Interviewer: How does a small protein hold on to a surface built largely from alanine? The target is a DUF5953 family protein from unclassified Corallococcus, and the site combines a shallow, greasy helix face (A36, A38, A39, A42, A46) with acidic neighbours E45 and E49 and a strand running through D25 and H27. Alanine offers little to grip, and the charges nearby need partners or water. Here are the two chains.

Target: MARPVMISGRGSSGRLSPGGQARLDVHAEIPLDAPAIAAAAAVLEAVAEGAHSHWGHASPYGYGSEVAQQFRRSPHGPERSPRGLPMLNLPEKLPTPAIPWFLGWLNYWSAATAQAIGFPDPARDTELLTQARRTASGGWIVQLTDVPLAYDNPAHLDTLRRAYERFPQIGGRAAP
Starting binder, 63 residues: DKDYSAKGKNTSVTMSDVDDNTKRIVVTIKPKGEDKKYEFVFEYKFKDGEGTLKLKSKKELDN

The predicted pose of the binder on its target:
């Protein structure tokens, strides 16, 4: 049975706004058995590399609503989202197009994006590198959880929180 | 968008034109822990600034 998955990312133009033509959104319906989950990463790679994206992600439908709760919309707002995740700067405040807005379940990071966020570091990324691979252009496909990331799964949420701690550049929380 | 092809240890992917607004993405994958290979064929359509991806076929390949 097919289930909705969202694939989206940022193109090579460097635009940071939804209307800036740098964003590519793809709605996909993919069965969520083990072969199809593995295929989703290959699809993300093909779309992101073909579009010359800086970064991209594939995540379950509804993931965007959870991410929206992380965006800092006021200087006086909470320091953590309702899920306990770090607040992220709005996309227009990010220093370069290479900086991802947020983390997804499956992530595509171009070589420029990986460099900007300090991935990989062999001493820090041993576990993450077991779930990552290089792409033809020198970018990376990086998977955070074995199955689609679910915010109500405590282990997935913990994995996501730790990944945000490892990559403070994501969401503009630290300089590249 | 342009044609793309990549081959790894357990995965290959190609993306090629079907027509002006449609690409075919073929994924061959051997999932970890399985002794079987699968082929997935997707069609990616781009219309009015929006992309859609549909699974067209899934089949098990001979080893």
């Amino acid at each position: 049975m097919a289930r909705p998955v969202m694939i989206s990312g940022r193109g090579s133009s460097g635009r940071l706004s939804p209307g800036g033509q740098a964003r590519l959104d793809v709605h996909a319906e993919i069965p969520l058995d083990a072969p199809a989950i593995a295929a989703a990463a290959a699809v993300l790679e093909a779309v992101a590399e073909g579009a010359h994206s800086h970064w991209g992600h594939a995540s379950p439908y509804g993931y965007g609503s959870e991410v929206a709760q992380q965006f800092r919309r006021s200087p006086h707002g909470p320091e953590r989202s309702p899920r306990g995740l770090p607040m992220l700067n709005l996309p227009e405040k990010l220093p370069t197009p290479a900086i991802p807005w947020f983390l997804g379940w499956l992530n595509y990071w171009s070589a420029a994006t990986a460099q900007a966020i300090g991935f990989p570091d062999p001493a820090r990324d041993t576990e993450l590198l077991t779930q990552a691979r290089r792409t033809a252009s020198g970018g990376w496909i990086v998977q955070l959880t074995d199955v689609p990331l679910a915010y109500d799964n405590p282990a997935h949420l913990d994995t996501l929180r730790r990944a945000y701690e490892r990559f403070p550049q994501i969401g503009g929380r630290a300089a590249p | 968008d342009k044609d793309y092809s990549a081959k790894g240890k357990n995965t290959s992917v190609t993306m090629s034109d079907v027509d002006d607004n449609t690409k075919r993405i073929v994924v061959t994958i051997k999932p970890k822990g399985e002794d079987k290979k699968y082929e997935f064929v997707f069609e990616y359509k781009f219309k009015d600034g929006e992309g859609t991806l549909k699974l067209k076929s899934k089949k098990e390949l001979d080893n």

Designer: All structures and all verdicts on binding here come from computation; none has been measured. In the starting model, binder strand 5 pairs through its backbone with target D25 and H27. Binder V13, M15, V27, I29 and F40 cover the alanines, binder Y4 hydrogen-bonds to target E45, and binder K58 forms a salt bridge with target D33.

Interviewer: Take the double mutant Y44L, K58R. Binder Y44 sits in strand 4 against target V26, and K58 is in strand 5. Is the effect on affinity positive, negative or null?

Designer: Positive, and large, by prediction. L44 still rests against target V26, and R58 keeps the salt bridge with target D33. Elsewhere, binder M15 reaches target V47, I25 reaches V43 and F42 reaches A39. Leucine may suit V26 because it is greasy and lacks tyrosine's hydroxyl, but the two mutations came together, so neither can claim the gain. Both enter the working design.

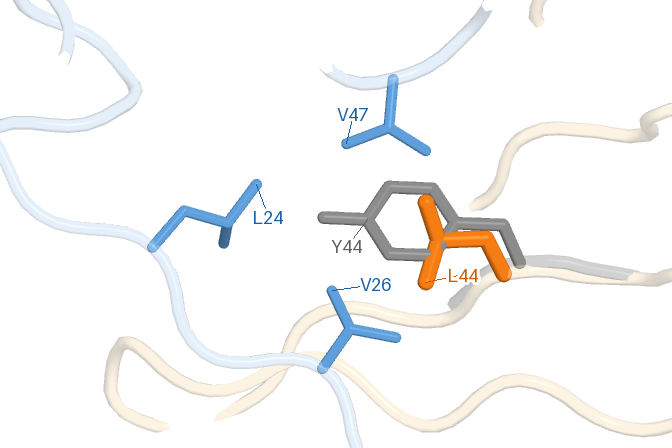
Y44L in close-up, with the old side chain gray, the new one orange and target residues L24, V26 and V47 blue. The close-ups each come from a single predicted structure, whose polar contacts are dashed; the description keeps to bonds found in a majority of the models.

Interviewer: Next, N21D with P31E. Both are binder loop positions; N21 has no steady target contact, while P31 lies against target P35. Verdict?

Designer: Beneficial, a plain predicted gain. D21 still touches nothing steadily, and E31 only grazes target P35. Binder I29 now covers P35 instead, and binder K23 leans on target L16. Perhaps I29 makes up for the lost proline contact, but the pair can't be separated. Both mutations are carried forward.

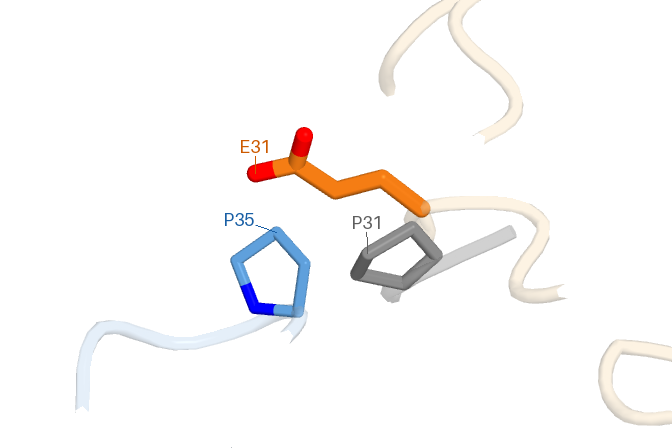
P31E in close-up, beside target residue P35.

Interviewer: Now Y4M with K23V. Binder Y4, in strand 1, hydrogen-bonds to target E45 and also touches A46, E49 and A136; K23, in strand 3, touches target L16. Should this be considered a gain-of-binding variant?

Designer: No, it is predicted to lose binding, and heavily. The model no longer settles on one way for the proteins to fit together, so there are no new contacts to trust. Methionine has no hydroxyl to replace tyrosine's hydrogen bond to E45, which may be part of the problem, though K23V could share the blame. The working design keeps Y4 and K23.

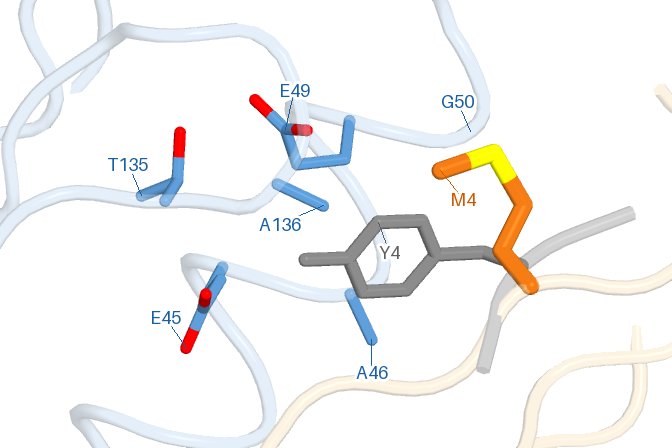
Y4M in close-up, with target residues E45, A46, E49, G50, T135 and A136.

Interviewer: What about D3E and E50L? Binder D3 is in a loop without steady contact, and E50 is in strand 5, only grazing target D25 and H27. Positive, negative or null?

Designer: Negative, with a large predicted loss. E3 gains no steady contact, while L50 actually settles against target D25. The contacts don't explain so steep a drop, and the double mutant doesn't say which change matters. Neither is kept.

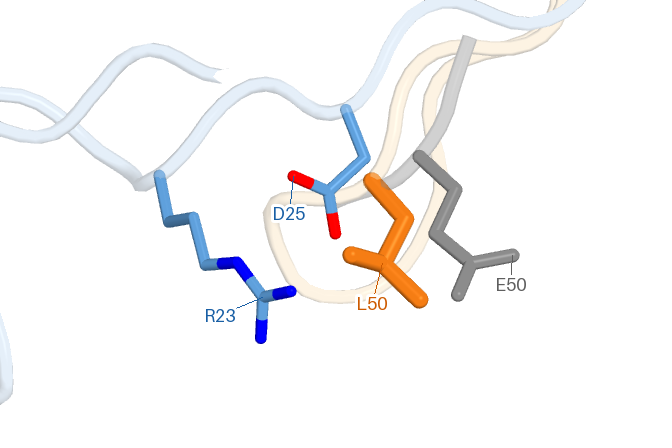
E50L in close-up, the old binder laid onto the new pose, with target residues R23 and D25.

Interviewer: A single mutation, then: I29N. Binder I29 sits mid-strand 3 against target P35, A38 and A39. Verdict?

Designer: Detrimental, and strongly so in the prediction. N29 barely reaches P35 and loses the alanines, and the whole pose shifts. Binder Y4 moves from target E49 towards A42, and binder E50 and G51 pick up contacts with target R23, G51 through its backbone. The likely reason is polarity: asparagine's amide is a poor match for a greasy patch that isoleucine covered. I29 stays.

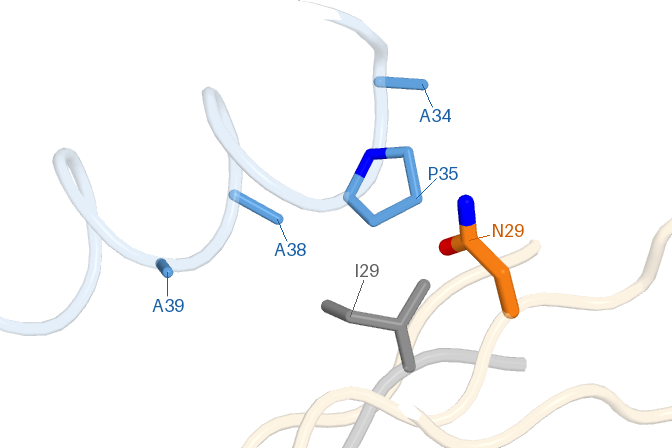
I29N in close-up, with target residues A34, P35, A38 and A39.

Interviewer: And D21R, back in the loop, where binder D21 makes no steady target contact? Is it a gain-of-binding variant?

Designer: No, it is predicted to lose binding by a wide margin. R21 doesn't make steady contact either. Binder M15 loses target V47, K23 loses L16 and I29 loses P35, while binder F40 and F42 gain contacts with target I30, and F40 with V43. The mutation reverses a charge, but the contacts don't show why that should cost so much. D21 remains.

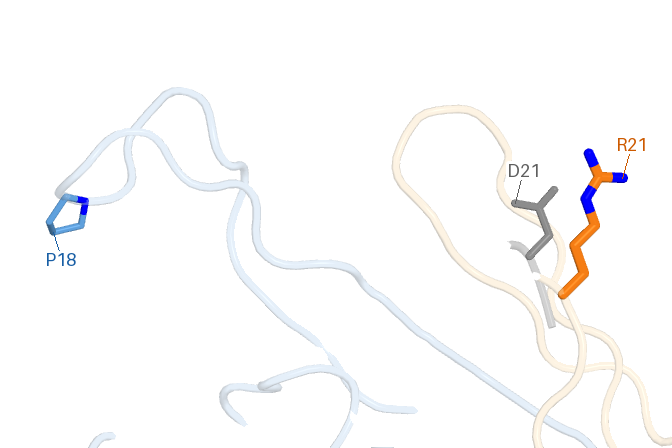
D21R in close-up, with target residue P18.

Interviewer: T11R puts a long, positive side chain in strand 2, where binder T11 merely brushes target A42. Positive, negative or null?

Designer: Positive, a plain predicted improvement. R11 forms a salt bridge with target E45 and lies along target R133, despite the two like charges being close. Binder E31 regains contact with target P35, while binder K23 and F46 let go of L16. The simplest inference is that pairing with E45 outweighs the crowding of positive charge. R11 joins the working design.

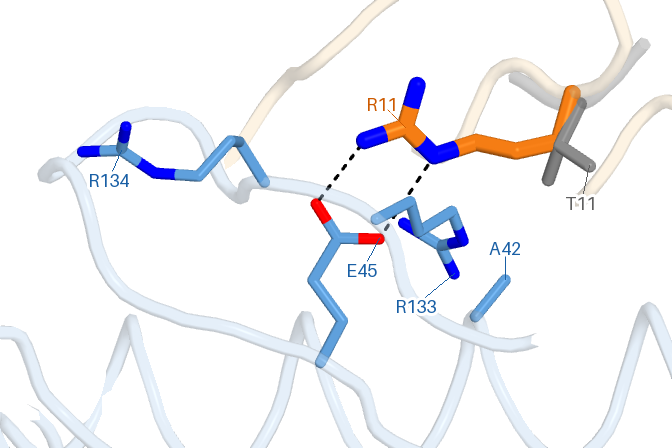
T11R in close-up, with target residues A42, E45, R133 and R134.

Interviewer: A6Y adds an aromatic ring in strand 1, where binder A6 just skims target E45 and A136. Verdict?

Designer: Detrimental, with a large predicted loss. Y6 does gain contact with target T135 and A136, and binder R11 adds a hydrogen bond to the backbone of target R134. Binder I29, however, loses P35. Tyrosine is far bulkier than alanine, so it may crowd this close-fitting spot. A6 is retained.

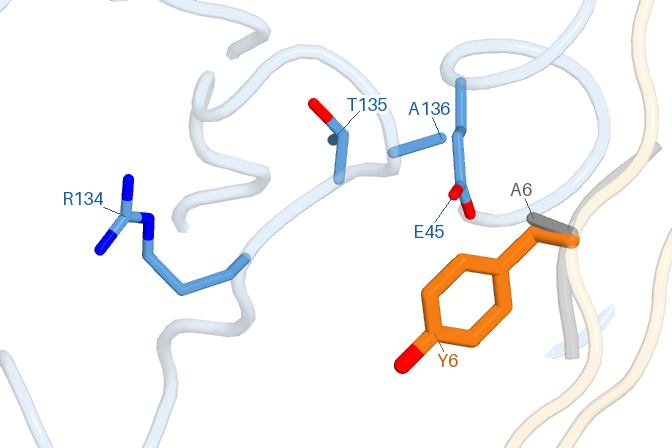
A6Y in close-up, with target residues E45, R134, T135 and A136.

Interviewer: L44K with R58G revisits two positions already changed. Binder L44 touches target V26, and R58 holds the salt bridge with target D33. Does this mutant gain binding?

Designer: No, it loses binding, and the predicted loss is large. K44 and G58 both lack steady target contacts, and the pose shifts. Binder F40 leaves target P35 and A36 for V43, V27 leaves A39, F42 finds I7 and K2 finds H52. One greasy contact and one charge pair vanish together, a plausible cause that can't be divided between them. L44 and R58 stay.

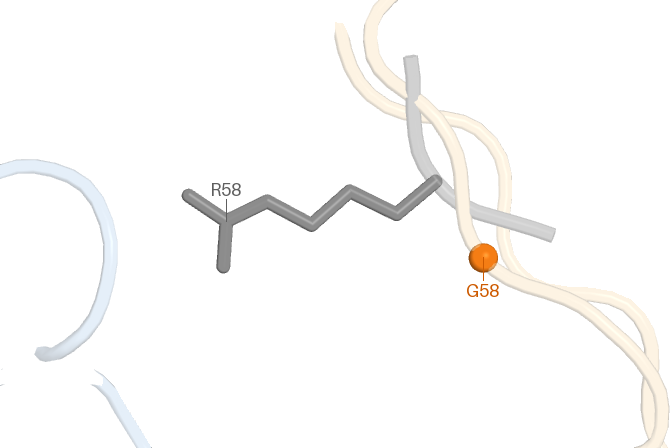
R58G in close-up, the old binder laid onto the new pose, with no target residue near enough to be drawn.

Interviewer: V13Q and Y38T trade greasy or aromatic side chains for smaller or more polar ones. Binder V13 lies against target A42, and Y38 against P35. What is the effect?

Designer: Negative, and large by prediction, even though Q13 looks busy: it still touches target A42, hydrogen-bonds to that residue's backbone and hydrogen-bonds to E45. T38 barely meets P35, and binder Y4 loses A136. Threonine may be too small to cover P35, but the polar Q13 could equally be at fault. The new hydrogen bonds don't rescue the mutant, and neither change is kept.

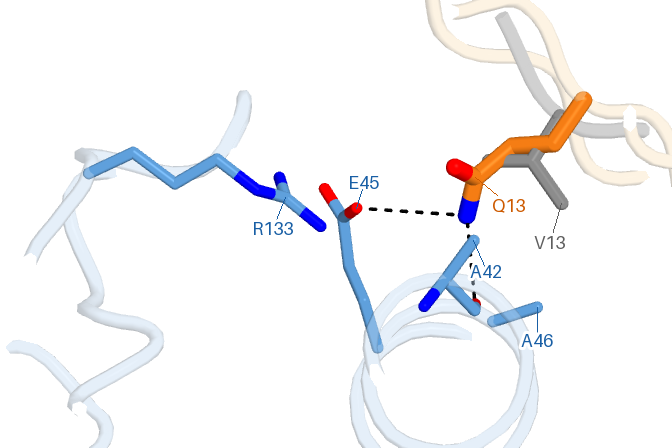
V13Q in close-up, with target residues A42, E45, A46 and R133.

Interviewer: D1S with F46L: binder D1 is a loop residue glancing off target G50, A51 and H52, and F46 is in strand 4 against target L24. Verdict?

Designer: Beneficial, a plain predicted gain, though both direct contacts weaken. S1 has no steady contact, and L46 only grazes L24. Binder I29 also loses P35. In return, binder G49 adds a backbone-to-backbone hydrogen bond with target D25, and binder E50 forms a salt bridge with target R15. The added strand pairing may help, but the two mutations can't be told apart. Both are adopted.

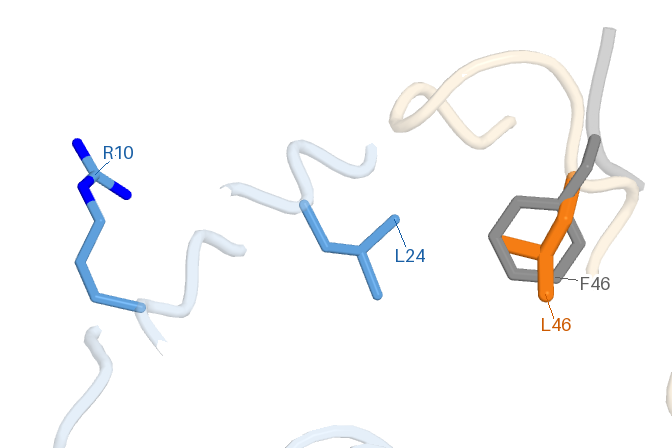
F46L in close-up, with target residues R10 and L24.

Interviewer: E50L returns, this time alone, and binder E50 now has that salt bridge with target R15. Is it a gain-of-binding variant?

Designer: No, binding is predicted to be neutral. L50 loses R15 and only skims target D25, while binder L46 regains L24. So the salt bridge seems to contribute little overall here. The earlier E50L mutant fell sharply, but it carried D3E and a different background, so leucine alone can't be blamed for that fall. E50 stays in the working design.

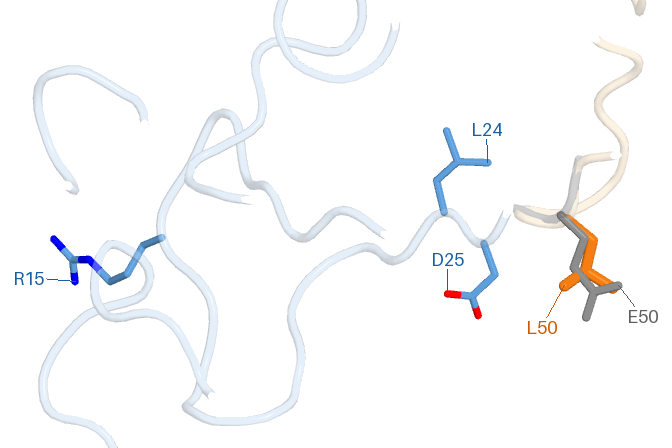
E50L in close-up, with target residues R15, L24 and D25.

Interviewer: Y38E with E50Q: binder Y38 covers target P35, and E50 pairs with target R15. Positive, negative or null?

Designer: Null, by prediction. E38 still lies against P35, probably through the carbon part of its side chain. Q50 loses the R15 salt bridge and just brushes target L24 and D25. Binder I29 regains P35, while F42 loses I30. As a pair they are tolerated, though opposing effects could be hidden. The working design is unchanged.

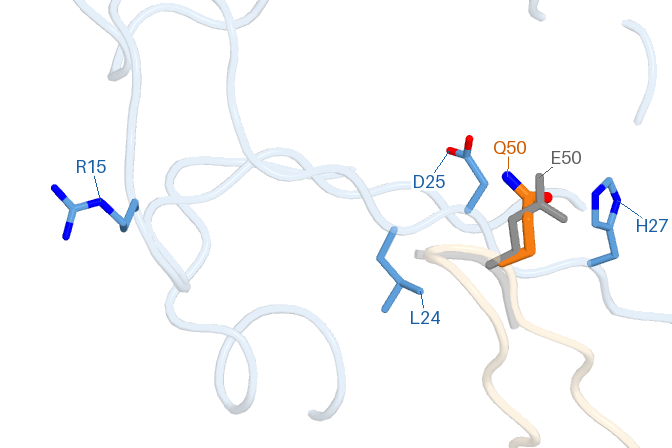
E50Q in close-up, with target residues R15, L24, D25 and H27.

Interviewer: F42W enlarges an aromatic side chain in strand 4. Binder F42 touches target I30, A39 and V43. Verdict?

Designer: Neutral in the prediction. W42 keeps I30 and V43 but loses A39. Binder R11 hydrogen-bonds to the backbone of target R134, I29 regains P35 and L46 regains L24, while E50 drops its salt bridge with R15. Both side chains are large and aromatic, which may be why the swap is tolerated. F42 is kept.

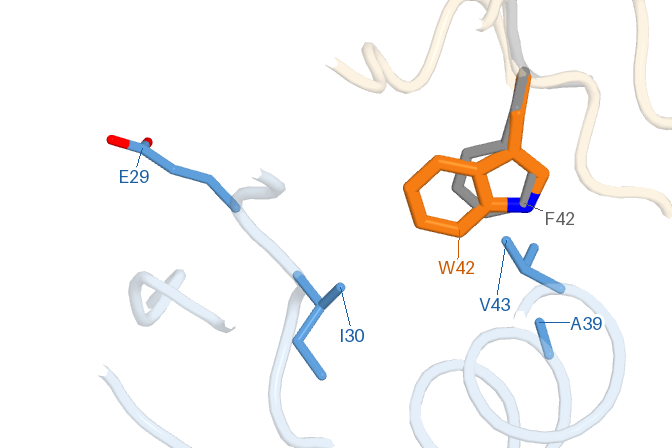
F42W in close-up, with target residues E29, I30, A39 and V43.

Interviewer: I25R puts a charge in strand 3, where binder I25 rests against target V43. Does it gain binding?

Designer: No, it is predicted to lose binding, by a large margin. The model can't place the mutant reliably against the target, so its contacts can't be read. Arginine's charge is a poor match for greasy V43, a reasonable inference for the loss. I25 stays.

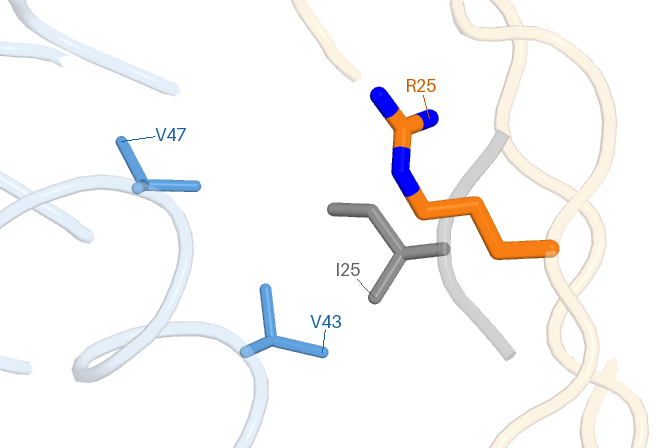
I25R in close-up, the variant laid onto the earlier design's pose, with target residues V43 and V47.

Interviewer: And K2S, in the loop near the start of the binder, where K2 has no steady target contact?

Designer: Null: predicted affinity is about the same. S2 settles against target G50, but this small contact brings no visible benefit. K2 remains.

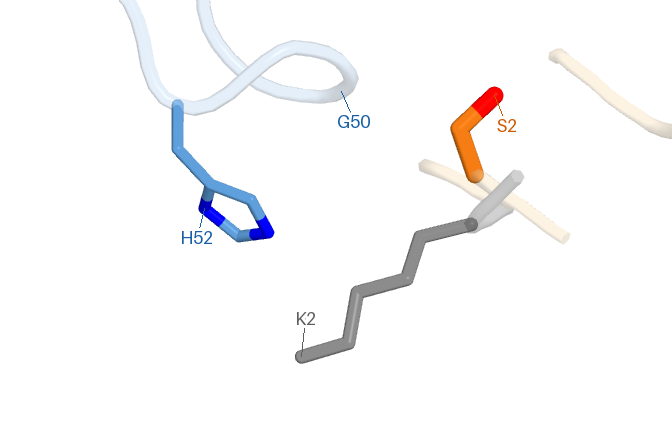
K2S in close-up, with target residues G50 and H52.

Interviewer: Which design comes out best overall, then?

Designer: The one carrying D1S, T11R, N21D, P31E, Y44L, F46L and K58R. It is predicted to bind far better than the starting design, with a confidently modelled interface.

Final binder: SKDYSAKGKNRSVTMSDVDDDTKRIVVTIKEKGEDKKYEFVFELKLKDGEGTLKLKSRKELDN

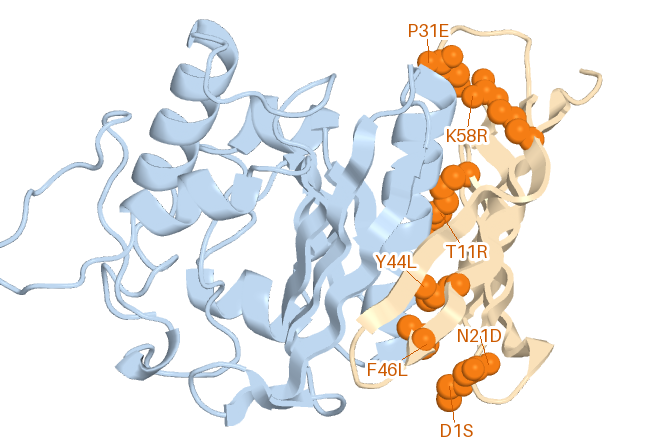
The whole final complex, target pale blue and binder pale orange, with side chains that differ from the start as orange spheres.

Interviewer: What does this target want from a binder?

Designer: The predictions favor a greasy strand surface over the alanine-rich helix. Binder I29 and I25 give the clearest lessons: keep them aliphatic, because asparagine at 29 and arginine at 25 each cost heavily on their own. V27 and F40 share that surface but were never changed. At 42, phenylalanine and tryptophan serve equally well. Leucine at 44 fits beside target V26, though its gain arrived with K58R, and the loss with L44K was shared with R58G.

Around the edge, charge should match charge. Arginine at 11, facing target E45, is the best-supported addition, and a positive residue at 58 suits target D33, with less certainty. Y4 looks worth keeping for E45, though its only test included K23V. The backbone pairing with target D25 and H27 is worth preserving.

Avoid bulk at 6 and arginine at 21, even though the contacts don't explain the latter. Position 50 is forgiving in the later design, and K2 can become serine without penalty. Finally, new contacts alone are a poor guide: A6Y gained some, V13Q with Y38T gained hydrogen bonds, and both mutants were predicted to be far worse.